# Fitting a nanobody to a YezG family immunity protein

This site poses a problem of mixed chemistry. Greasy side chains lie among lysines, glutamates and exposed backbone, so a binder must cover nonpolar surface without leaving polar groups stranded. The target is a YezG family immunity protein from Veillonella, possibly one domain of it, and the binder is a 115-residue nanobody. All structures and binding effects here are computed, not measured, and may be mistaken.

Target sequence: VLAKNYTAIDKAFKLKHKSLESELEKHYNKVAKSIYKLTPLNWHHAKLHFDMNIDNPSVELLVYKTEDDSYITKYVENNDEEPAIISEVMYDLKNEILAMIETFKFYNQNPFSGLVYTLTFNGEVSLELTYGDK

Starting nanobody: QVQLVESGGGLVQAGGSLRLSCAASGFTFGIIVMAWYRQAPGKEREWVAAIRTYDDATKYADSVKGRFTISRDNAKNTVYLQMNSLKPEDTAVYYCYVNSGRRYWGQGTQVTVSA

Structure prediction before any mutation:
């Protein structure tokens, strides 16, 4: 399987270095598009937290009004106090991060087990990745 | 400061129509979602319909699909629920809901559908 195709994958990977960056940028943009659906008009930045638990990956989204650490809204999966349209966006966010992990695997990169994706009102994106044994 | 003012409830015969309105004011942050919930006697409050202001995407509970339509006035923060082909099981207090970073509820308006 993967070991059987190691040499072919290695050569294709070196030739596809620009392709990996292009694929990751697509993931970043899709995440940003989904986050914009849940930000109010007057916001400063949002942080999407992803954590890979064994058999139970999770996401939460924190929206901030200012540069300080005081968030104004926290979205979690399966909040029955929110309309289903919000839960739909949270599932889209989770699925996009899971797809990003699969992109890492496809390009023979060690997949992350945790992520903090930060989007600022002006469109700037930053990522912090966490790696674990799992 | 923040106000949600519902109107349009009342008594109607089965098969009839009503249009609910909710005017939202006093918000300093943008509104993300406007929605309608309802609570029938002896039941928990349940979600009915929602509209997202980003793109006006709508979603409906299965029990009202094809009969109810949610819409909003882009010039004002007013949300509407057009209720057609009403059934006795639609009888409930209907609540306006707004999410603008915090959750806000209206006072409720009674809808009664007689057989």
């Amino acid at each position: 399987v993967l070991a059987k195709n190691y040499t072919a994958i290695d050569k294709a990977f070196k030739l596809k270095h620009k392709s990996l960056e292009s694929e990751l940028e697509k993931h970043y943009n899709k995440v940003a598009k989904s986050i914009y659906k849940l930000t109010p008009l007057n916001w400063h930045h949002a942080k999407l937290h992803f954590d890979m638990n064994i058999d139970n990956p999770s996401v939460e989204l924190l929206v901030y009004k200012t540069e300080d650490d005081s968030y104004i809204t926290k979205y979690v999966e399966n909040n029955d106090e929110e309309p289903a349209i919000i839960s739909e966006v949270m599932y889209d966010l989770k699925n996009e991060i899971l797809a990003m992990i699969e992109t890492f695997k496809f390009y023979n990169q060690n997949p992350f087990s945790g992520l903090v994706y930060t989007l600022t009102f002006n469109g700037e994106v930053s990522l912090e990745l966490t790696y674990g044994d799992k | 400061q923040v106000q949600l003012v519902e109107s349009g409830g009342g008594l109607v015969q089965a098969g009839g129509s009503l249009r609910l309105s909710c005017a939202a004011s006093g918000f300093t942050f943008g509104i993300i979602v406007m929605a309608w919930y309802r609570q029938a006697p002896g039941k928990e409050r349940e979600w009915v319909a929602a509209i997202r202001t980003y793109d006006d995407a709508t979603k409906y509970a299965d029990s009202v699909k094809g009969r109810f339509t949610i819409s909003r006035d882009n010039a004002k923060n007013t949300v509407y629920l057009q209720m057609n082909s009403l059934k006795p099981e639609d009888t409930a207090v209907y609540y306006c809901y707004v999410n603008s970073g915090r959750r806000y509820w209206g006072q409720g308006t009674q809808v009664t559908v007689s057989a």

Numbering runs sequentially along each chain rather than by an antibody scheme. Every substitution is in the binder, usually in one of its binding loops, CDR1 to CDR3.

## Glycine 30 to aspartate and arginine 52 to serine

Gly30 in CDR1 grazes target Pro40, Leu41 and Asn42. Arg52 in CDR2 lies against target Ile85 and the like-charged Lys37. With aspartate and serine in their places, the design is predicted to fall far short of the starting nanobody. No reliable pose emerges, and neither substitution can be blamed separately.

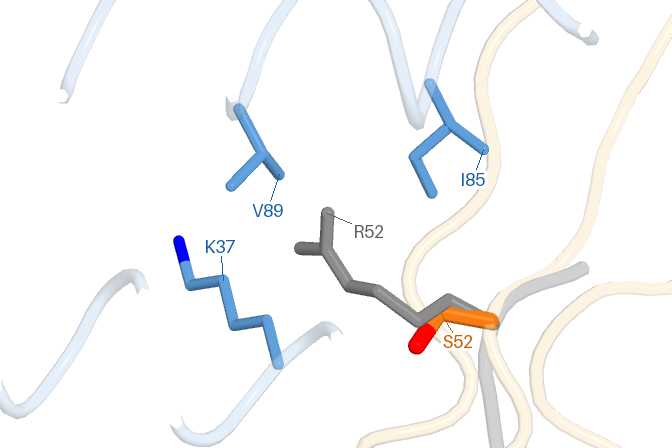
Arginine 52 to serine near target Lys37, Ile85 and Val89, with the old side chain gray, the new one orange and target residues blue. These views use one predicted model apiece and draw its polar contacts as dashes; some don't hold up in repeat predictions, and the text doesn't count them.

## Tyrosine 54 to phenylalanine and asparagine 99 to leucine

Tyr54 in CDR2 rests on target Tyr36 and Lys37, while Asn99 in CDR3 hydrogen-bonds to target Glu82. Once both are replaced, the binder is expected to become much weaker. Its placement is uncertain. Both substitutions remove polar groups, and leucine cannot bond to Glu82, but their effects are not separated.

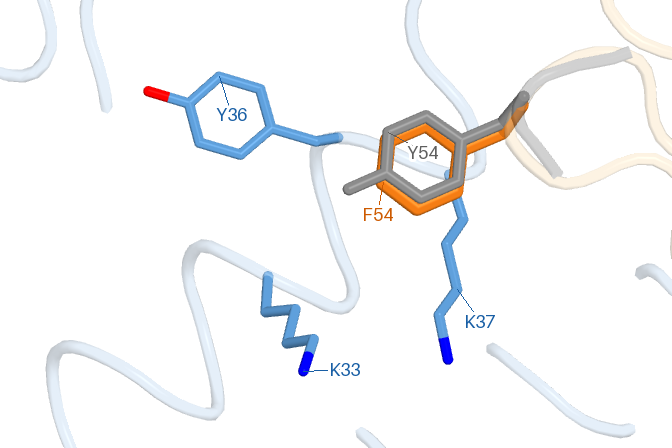
Tyrosine 54 to phenylalanine, laid onto the earlier pose near target Lys33, Tyr36 and Lys37.

## Tyrosine 54 to arginine

Arginine now replaces the ring that rests on target Tyr36 and Lys37. Predicted affinity improves over the starting nanobody, making this the best design so far. Arg54 keeps that packing and adds hydrogen bonds to target Tyr36 and Thr39 and to the backbone of Thr39 and Pro40. Its long stem probably stands in for the ring while its tip donates to nearby oxygens.

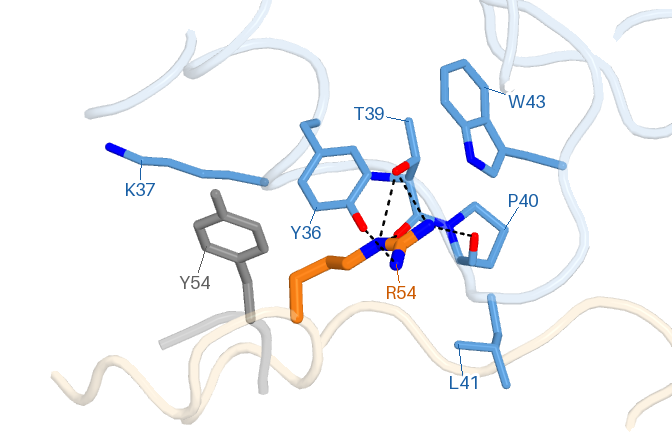
Tyrosine 54 to arginine near target Tyr36, Lys37, Thr39 and Pro40.

## Glycine 30 to aspartate

In the Arg54 design, Gly30 makes a backbone hydrogen bond to target Asn42. With aspartate here, the design is predicted to underperform the best design so far. Asp30 touches target Pro40 and bonds to the backbone of Leu41 and Asn42. However, binder Thr28 loses its bonds to target Asn42 and Lys65, and binder Phe29 leaves Pro40, so the side chain may disturb its neighbors.

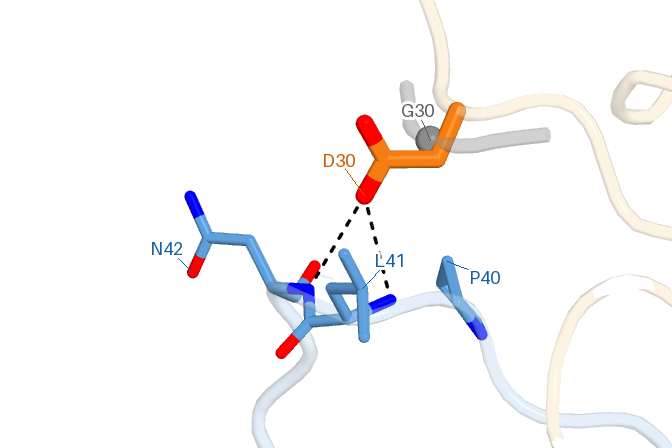
Glycine 30 to aspartate near target Pro40, Leu41 and Asn42.

## Arginine 54 to aspartate

Arg54 packs and hydrogen-bonds along the target from Tyr36 to Pro40. Once aspartate is introduced, the modelled binder becomes far weaker. No dependable pose is found. Aspartate is short and accepts hydrogen bonds, so it probably can neither reach nor satisfy the target's backbone oxygens.

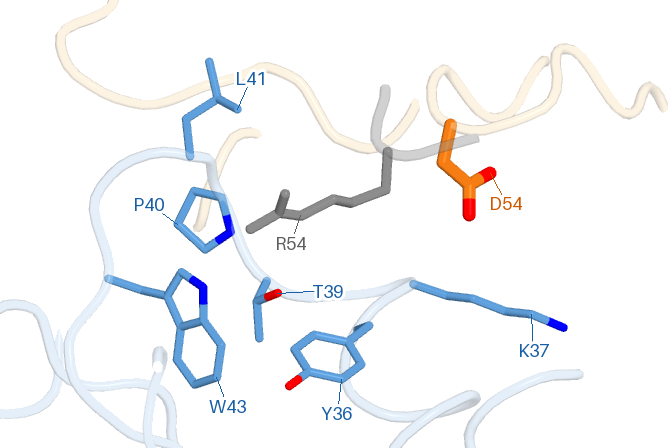
Arginine 54 to aspartate near target Tyr36, Lys37, Thr39 and Pro40.

## Aspartate 55 to tryptophan

Asp55 in CDR2 only brushes target Lys37. With tryptophan, predicted affinity drops sharply from the best design so far. Trp55 finds no stable contact, and binder Arg52 loses its bond to the target's Ile85 backbone and its salt bridge with Glu88. The aspartate may help position Arg52 or offset the positive charge nearby.

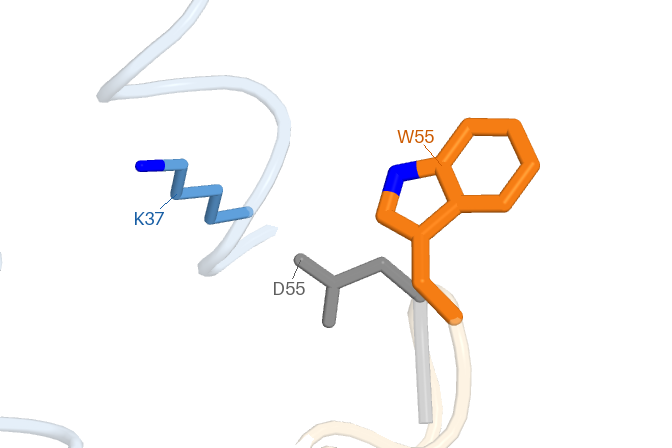
Aspartate 55 to tryptophan beside target Lys37.

## Phenylalanine 29 to methionine and alanine 35 to glutamine

Both positions are in CDR1: Phe29 lies against target Pro40, Lys65 and Ile72, and Ala35 grazes target Pro83. The substituted design is predicted to trail the best design so far by a wide margin. Its pose is unresolved. Glutamine may crowd Pro83, but methionine could also be responsible.

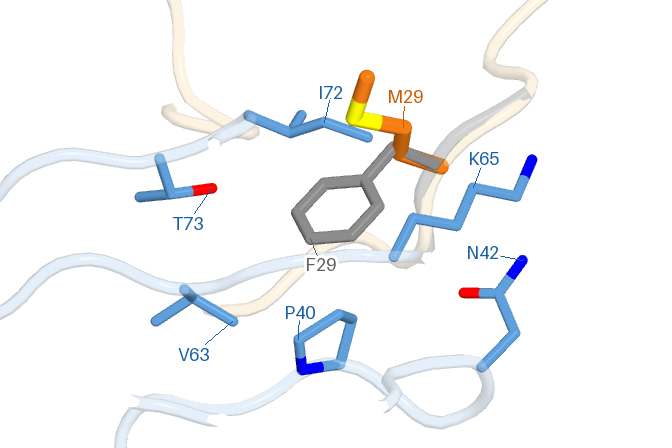
Phenylalanine 29 to methionine, laid onto the earlier pose near target Pro40, Lys65 and Ile72.

## Glycine 101 to arginine

Gly101 in CDR3 lightly touches target Ile72 and Thr73. Once it becomes arginine, much weaker binding is expected. Arg101 packs against Ile72 and binder Asn99 reaches target Ile86, but binder Phe29 leaves target Lys65 and Gly30 loses its bond to Asn42. The added bulk may displace CDR1.

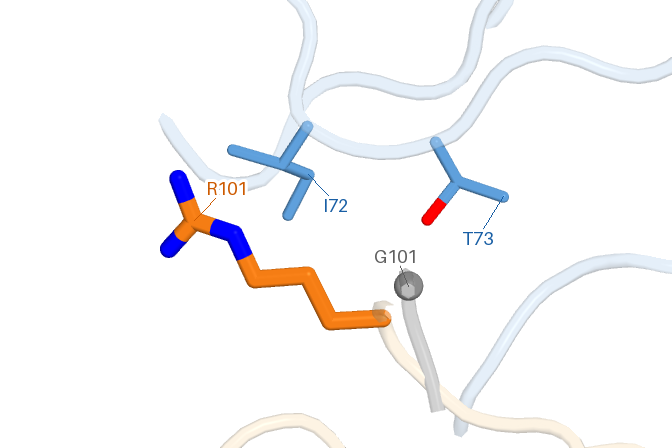
Glycine 101 to arginine near target Ile72 and Thr73.

## Phenylalanine 29 to histidine

Histidine replaces the ring lying against target Pro40, Lys65 and Ile72. Computed affinity is diminished relative to the best design so far. His29 retains only Ile72, and binder Thr28 loses its bond to target Asn42. The smaller ring seems to give up packing without finding a polar partner.

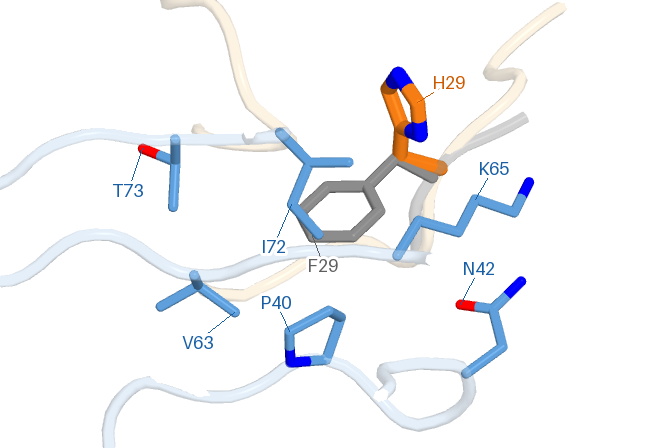
Phenylalanine 29 to histidine near target Pro40, Lys65 and Ile72.

## Threonine 28 to serine and arginine 52 to threonine

Thr28 in CDR1 makes backbone hydrogen bonds to target Asn42 and Lys65. Arg52 packs on target Lys37 and Ile85, bonds to the Ile85 backbone and pairs with Glu88. The design with both substitutions is predicted to do far worse than the best design so far. Ser28 keeps only Asn42, and Thr52 only the Ile85 packing. Losing arginine's reach is a plausible cause, though not an isolated one.

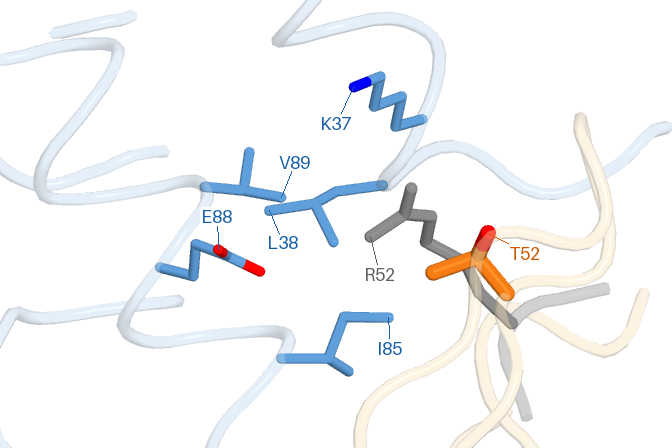
Arginine 52 to threonine near target Lys37, Ile85 and Glu88.

## Isoleucine 51 to histidine and alanine 57 to tyrosine

Ile51 and Ala57, both in CDR2, make only glancing contact with target Ile85. Once histidine and tyrosine are introduced, the binder is predicted to become tighter, and both are carried forward. Tyr57 packs against Ile85 while His51 stays marginal, and binder Thr28 and Gly30 lose their backbone bonds to the target. Covering the isoleucine with a ring may explain the gain, but neither substitution is tested alone.

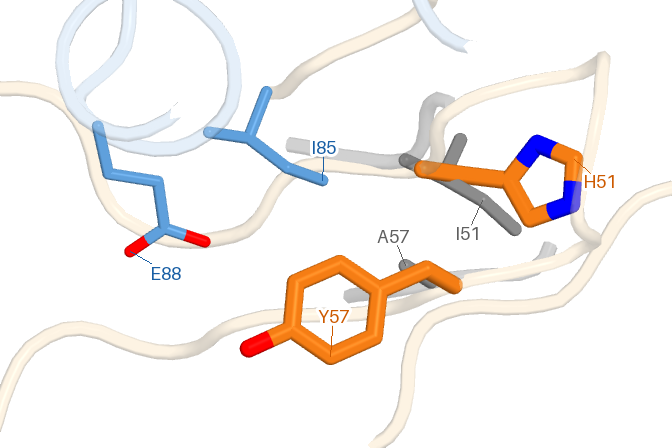
Alanine 57 to tyrosine and isoleucine 51 to histidine near target Ile85 and Glu88.

## Arginine 52 to alanine

Arg52 still lies against target Lys37 and Ile85 and bonds to the Ile85 backbone. With alanine, expected affinity falls far below the best design so far. No convincing pose remains. This single substitution suggests that arginine's packing and hydrogen bonding outweigh any repulsion from Lys37.

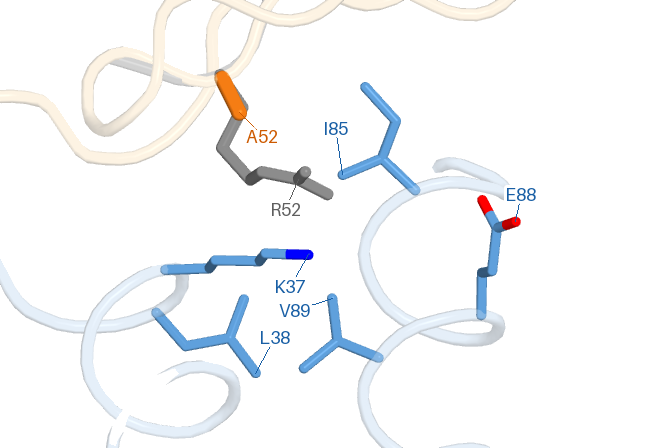
Arginine 52 to alanine near target Lys37, Ile85 and Glu88.

## Phenylalanine 29 to aspartate

By now Phe29 packs only against target Ile72. The aspartate design is predicted to outperform the best design so far, and replaces it. Asp29 forms a salt bridge with target Lys65 and a backbone-to-backbone bond with Leu41, while binder Arg103 gains a bond to target Thr73. A full negative charge, which histidine lacks, probably serves better here than an underused ring.

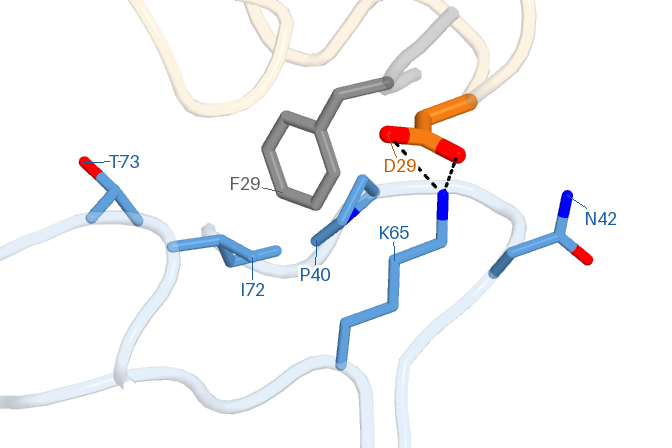
Phenylalanine 29 to aspartate near target Pro40, Asn42, Lys65 and Ile72.

## Alanine 50 to phenylalanine

Ala50 in CDR2 sits against target Ile85. Once phenylalanine is introduced, the binder becomes far weaker in the prediction. It has no trustworthy pose. The likeliest explanation is that a methyl group already fills the space, leaving no room for a ring.

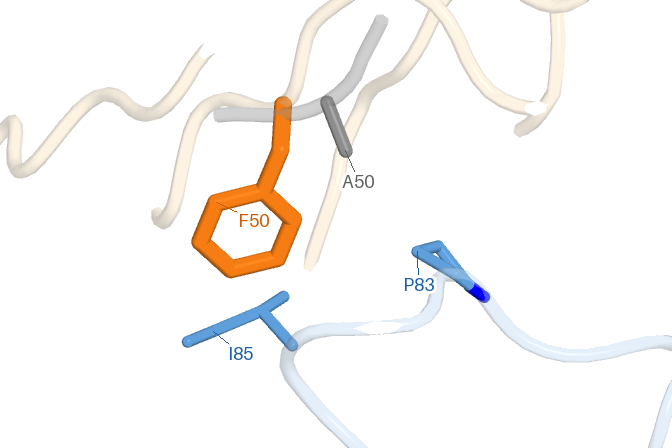
Alanine 50 to phenylalanine near target Pro83 and Ile85.

## Arginine 54 to phenylalanine

Arg54 packs on target Tyr36 and Lys37 and hydrogen-bonds to Tyr36, Thr39 and Pro40. With phenylalanine, predicted affinity declines from the best design so far. Phe54 keeps the packing but none of the hydrogen bonds. Together with the tyrosine and aspartate designs, this suggests that the position rewards both length and hydrogen-bond donors.

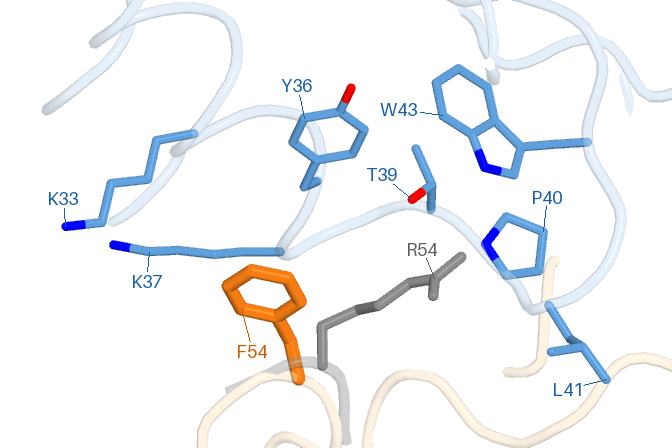
Arginine 54 to phenylalanine near target Tyr36, Lys37, Thr39 and Pro40.

## Isoleucine 32 to threonine and lysine 59 to phenylalanine

Ile32 in CDR1 covers target Leu38, Thr39 and Pro40. Lys59 in CDR2 lies along target Ala84 and Ile85 and forms a salt bridge with Glu88. The substituted design is expected to underperform the best design so far. Thr32 reaches only Leu38, and Phe59 keeps Ala84 and Ile85 but loses Glu88. Either the lost packing or the lost charge pair could account for this.

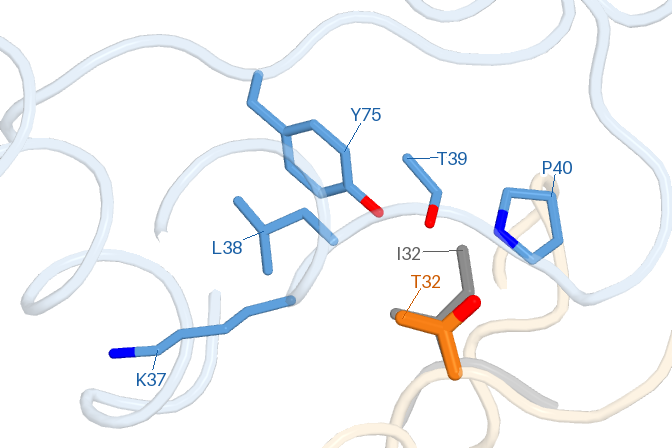
Isoleucine 32 to threonine near target Leu38, Thr39 and Pro40.

## Aspartate 55 to tyrosine and arginine 102 to valine

Asp55 now rests against target Lys37, and Arg102 in CDR3 skims target Ile72. Once both are replaced, the modelled binder becomes weaker. Tyr55 packs on target Tyr36 and Lys37, and Val102 grazes Thr73, but binder Asp29, Arg52 and Arg103 lose hydrogen bonds. The disturbance at Arg52 echoes the tryptophan design, although valine may contribute.

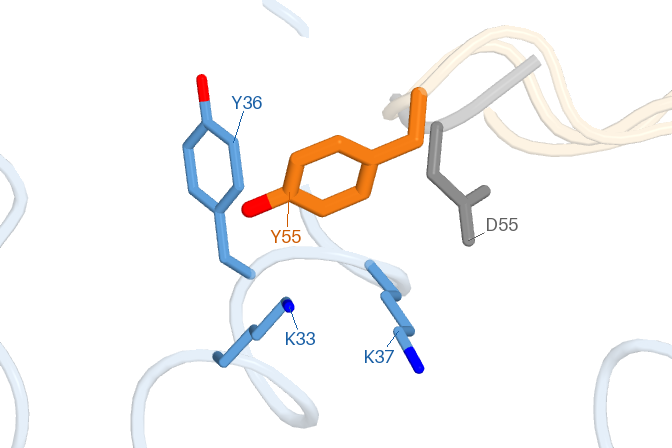
Aspartate 55 to tyrosine near target Lys33, Tyr36 and Lys37.

## Serine 100 to alanine

Ser100 in CDR3 hardly reaches target Pro40. With alanine, predicted affinity stays about level with the best design so far, which is kept. Ala100 makes no lasting contact, so the hydroxyl probably contributes little.

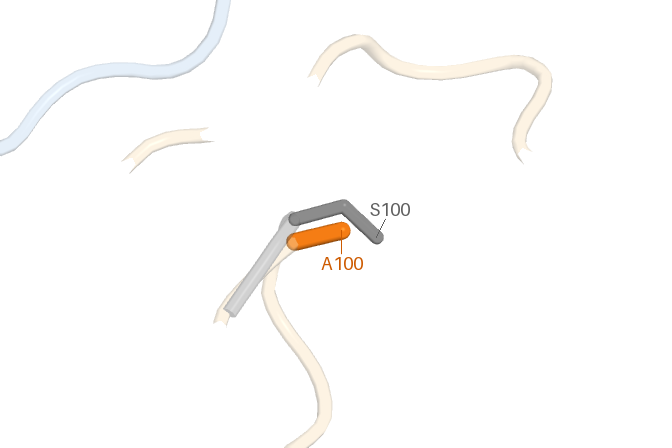
Serine 100 to alanine, with no target residue close enough to be drawn.

## The final design

The best design overall carries phenylalanine 29 to aspartate, isoleucine 51 to histidine, tyrosine 54 to arginine and alanine 57 to tyrosine. It is predicted to bind far better than the starting nanobody, with a confidently modelled interface.

Final sequence: QVQLVESGGGLVQAGGSLRLSCAASGFTDGIIVMAWYRQAPGKEREWVAAHRTRDDYTKYADSVKGRFTISRDNAKNTVYLQMNSLKPEDTAVYYCYVNSGRRYWGQGTQVTVSA

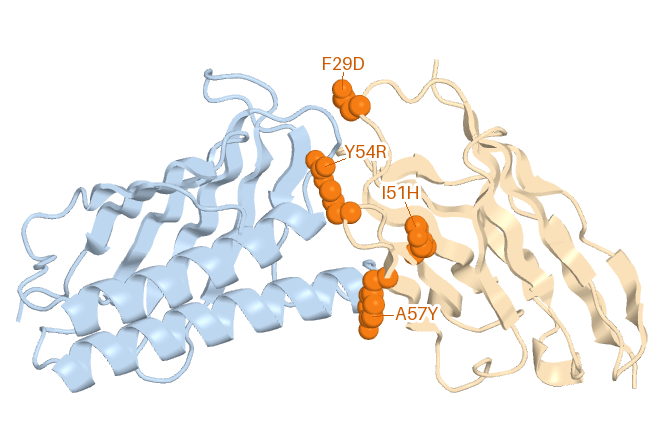
The whole final complex, with the target pale blue, the binder pale orange and side chains that differ from the start as orange spheres.

## What this target wants from a binder

The predictions favor long, hydrogen-bond-donating side chains in CDR2: Arg54 for the target's Tyr36 to Pro40 stretch, and Arg52 for the Ile85 backbone. They also favor aspartate at binder position 29, opposite target Lys65.

The target's nonpolar patch from Pro83 to Ile86 is covered by binder Val33, Ala35, Tyr37, Trp47, Ala50 and Tyr57, while Ile32 covers target Leu38 to Pro40. Around the patch, target Glu81 pairs with binder Arg45, Glu82 with Tyr97 and Arg103, and Glu88 with Tyr57 and Lys59. Many of these contacts are never tested individually.

The predictions argue against shortening either CDR2 arginine, enlarging Gly30, Ala50 or Gly101, or replacing Asp55 with a large ring. They favor added contacts that match the target's chemistry while leaving neighboring side chains able to do their work.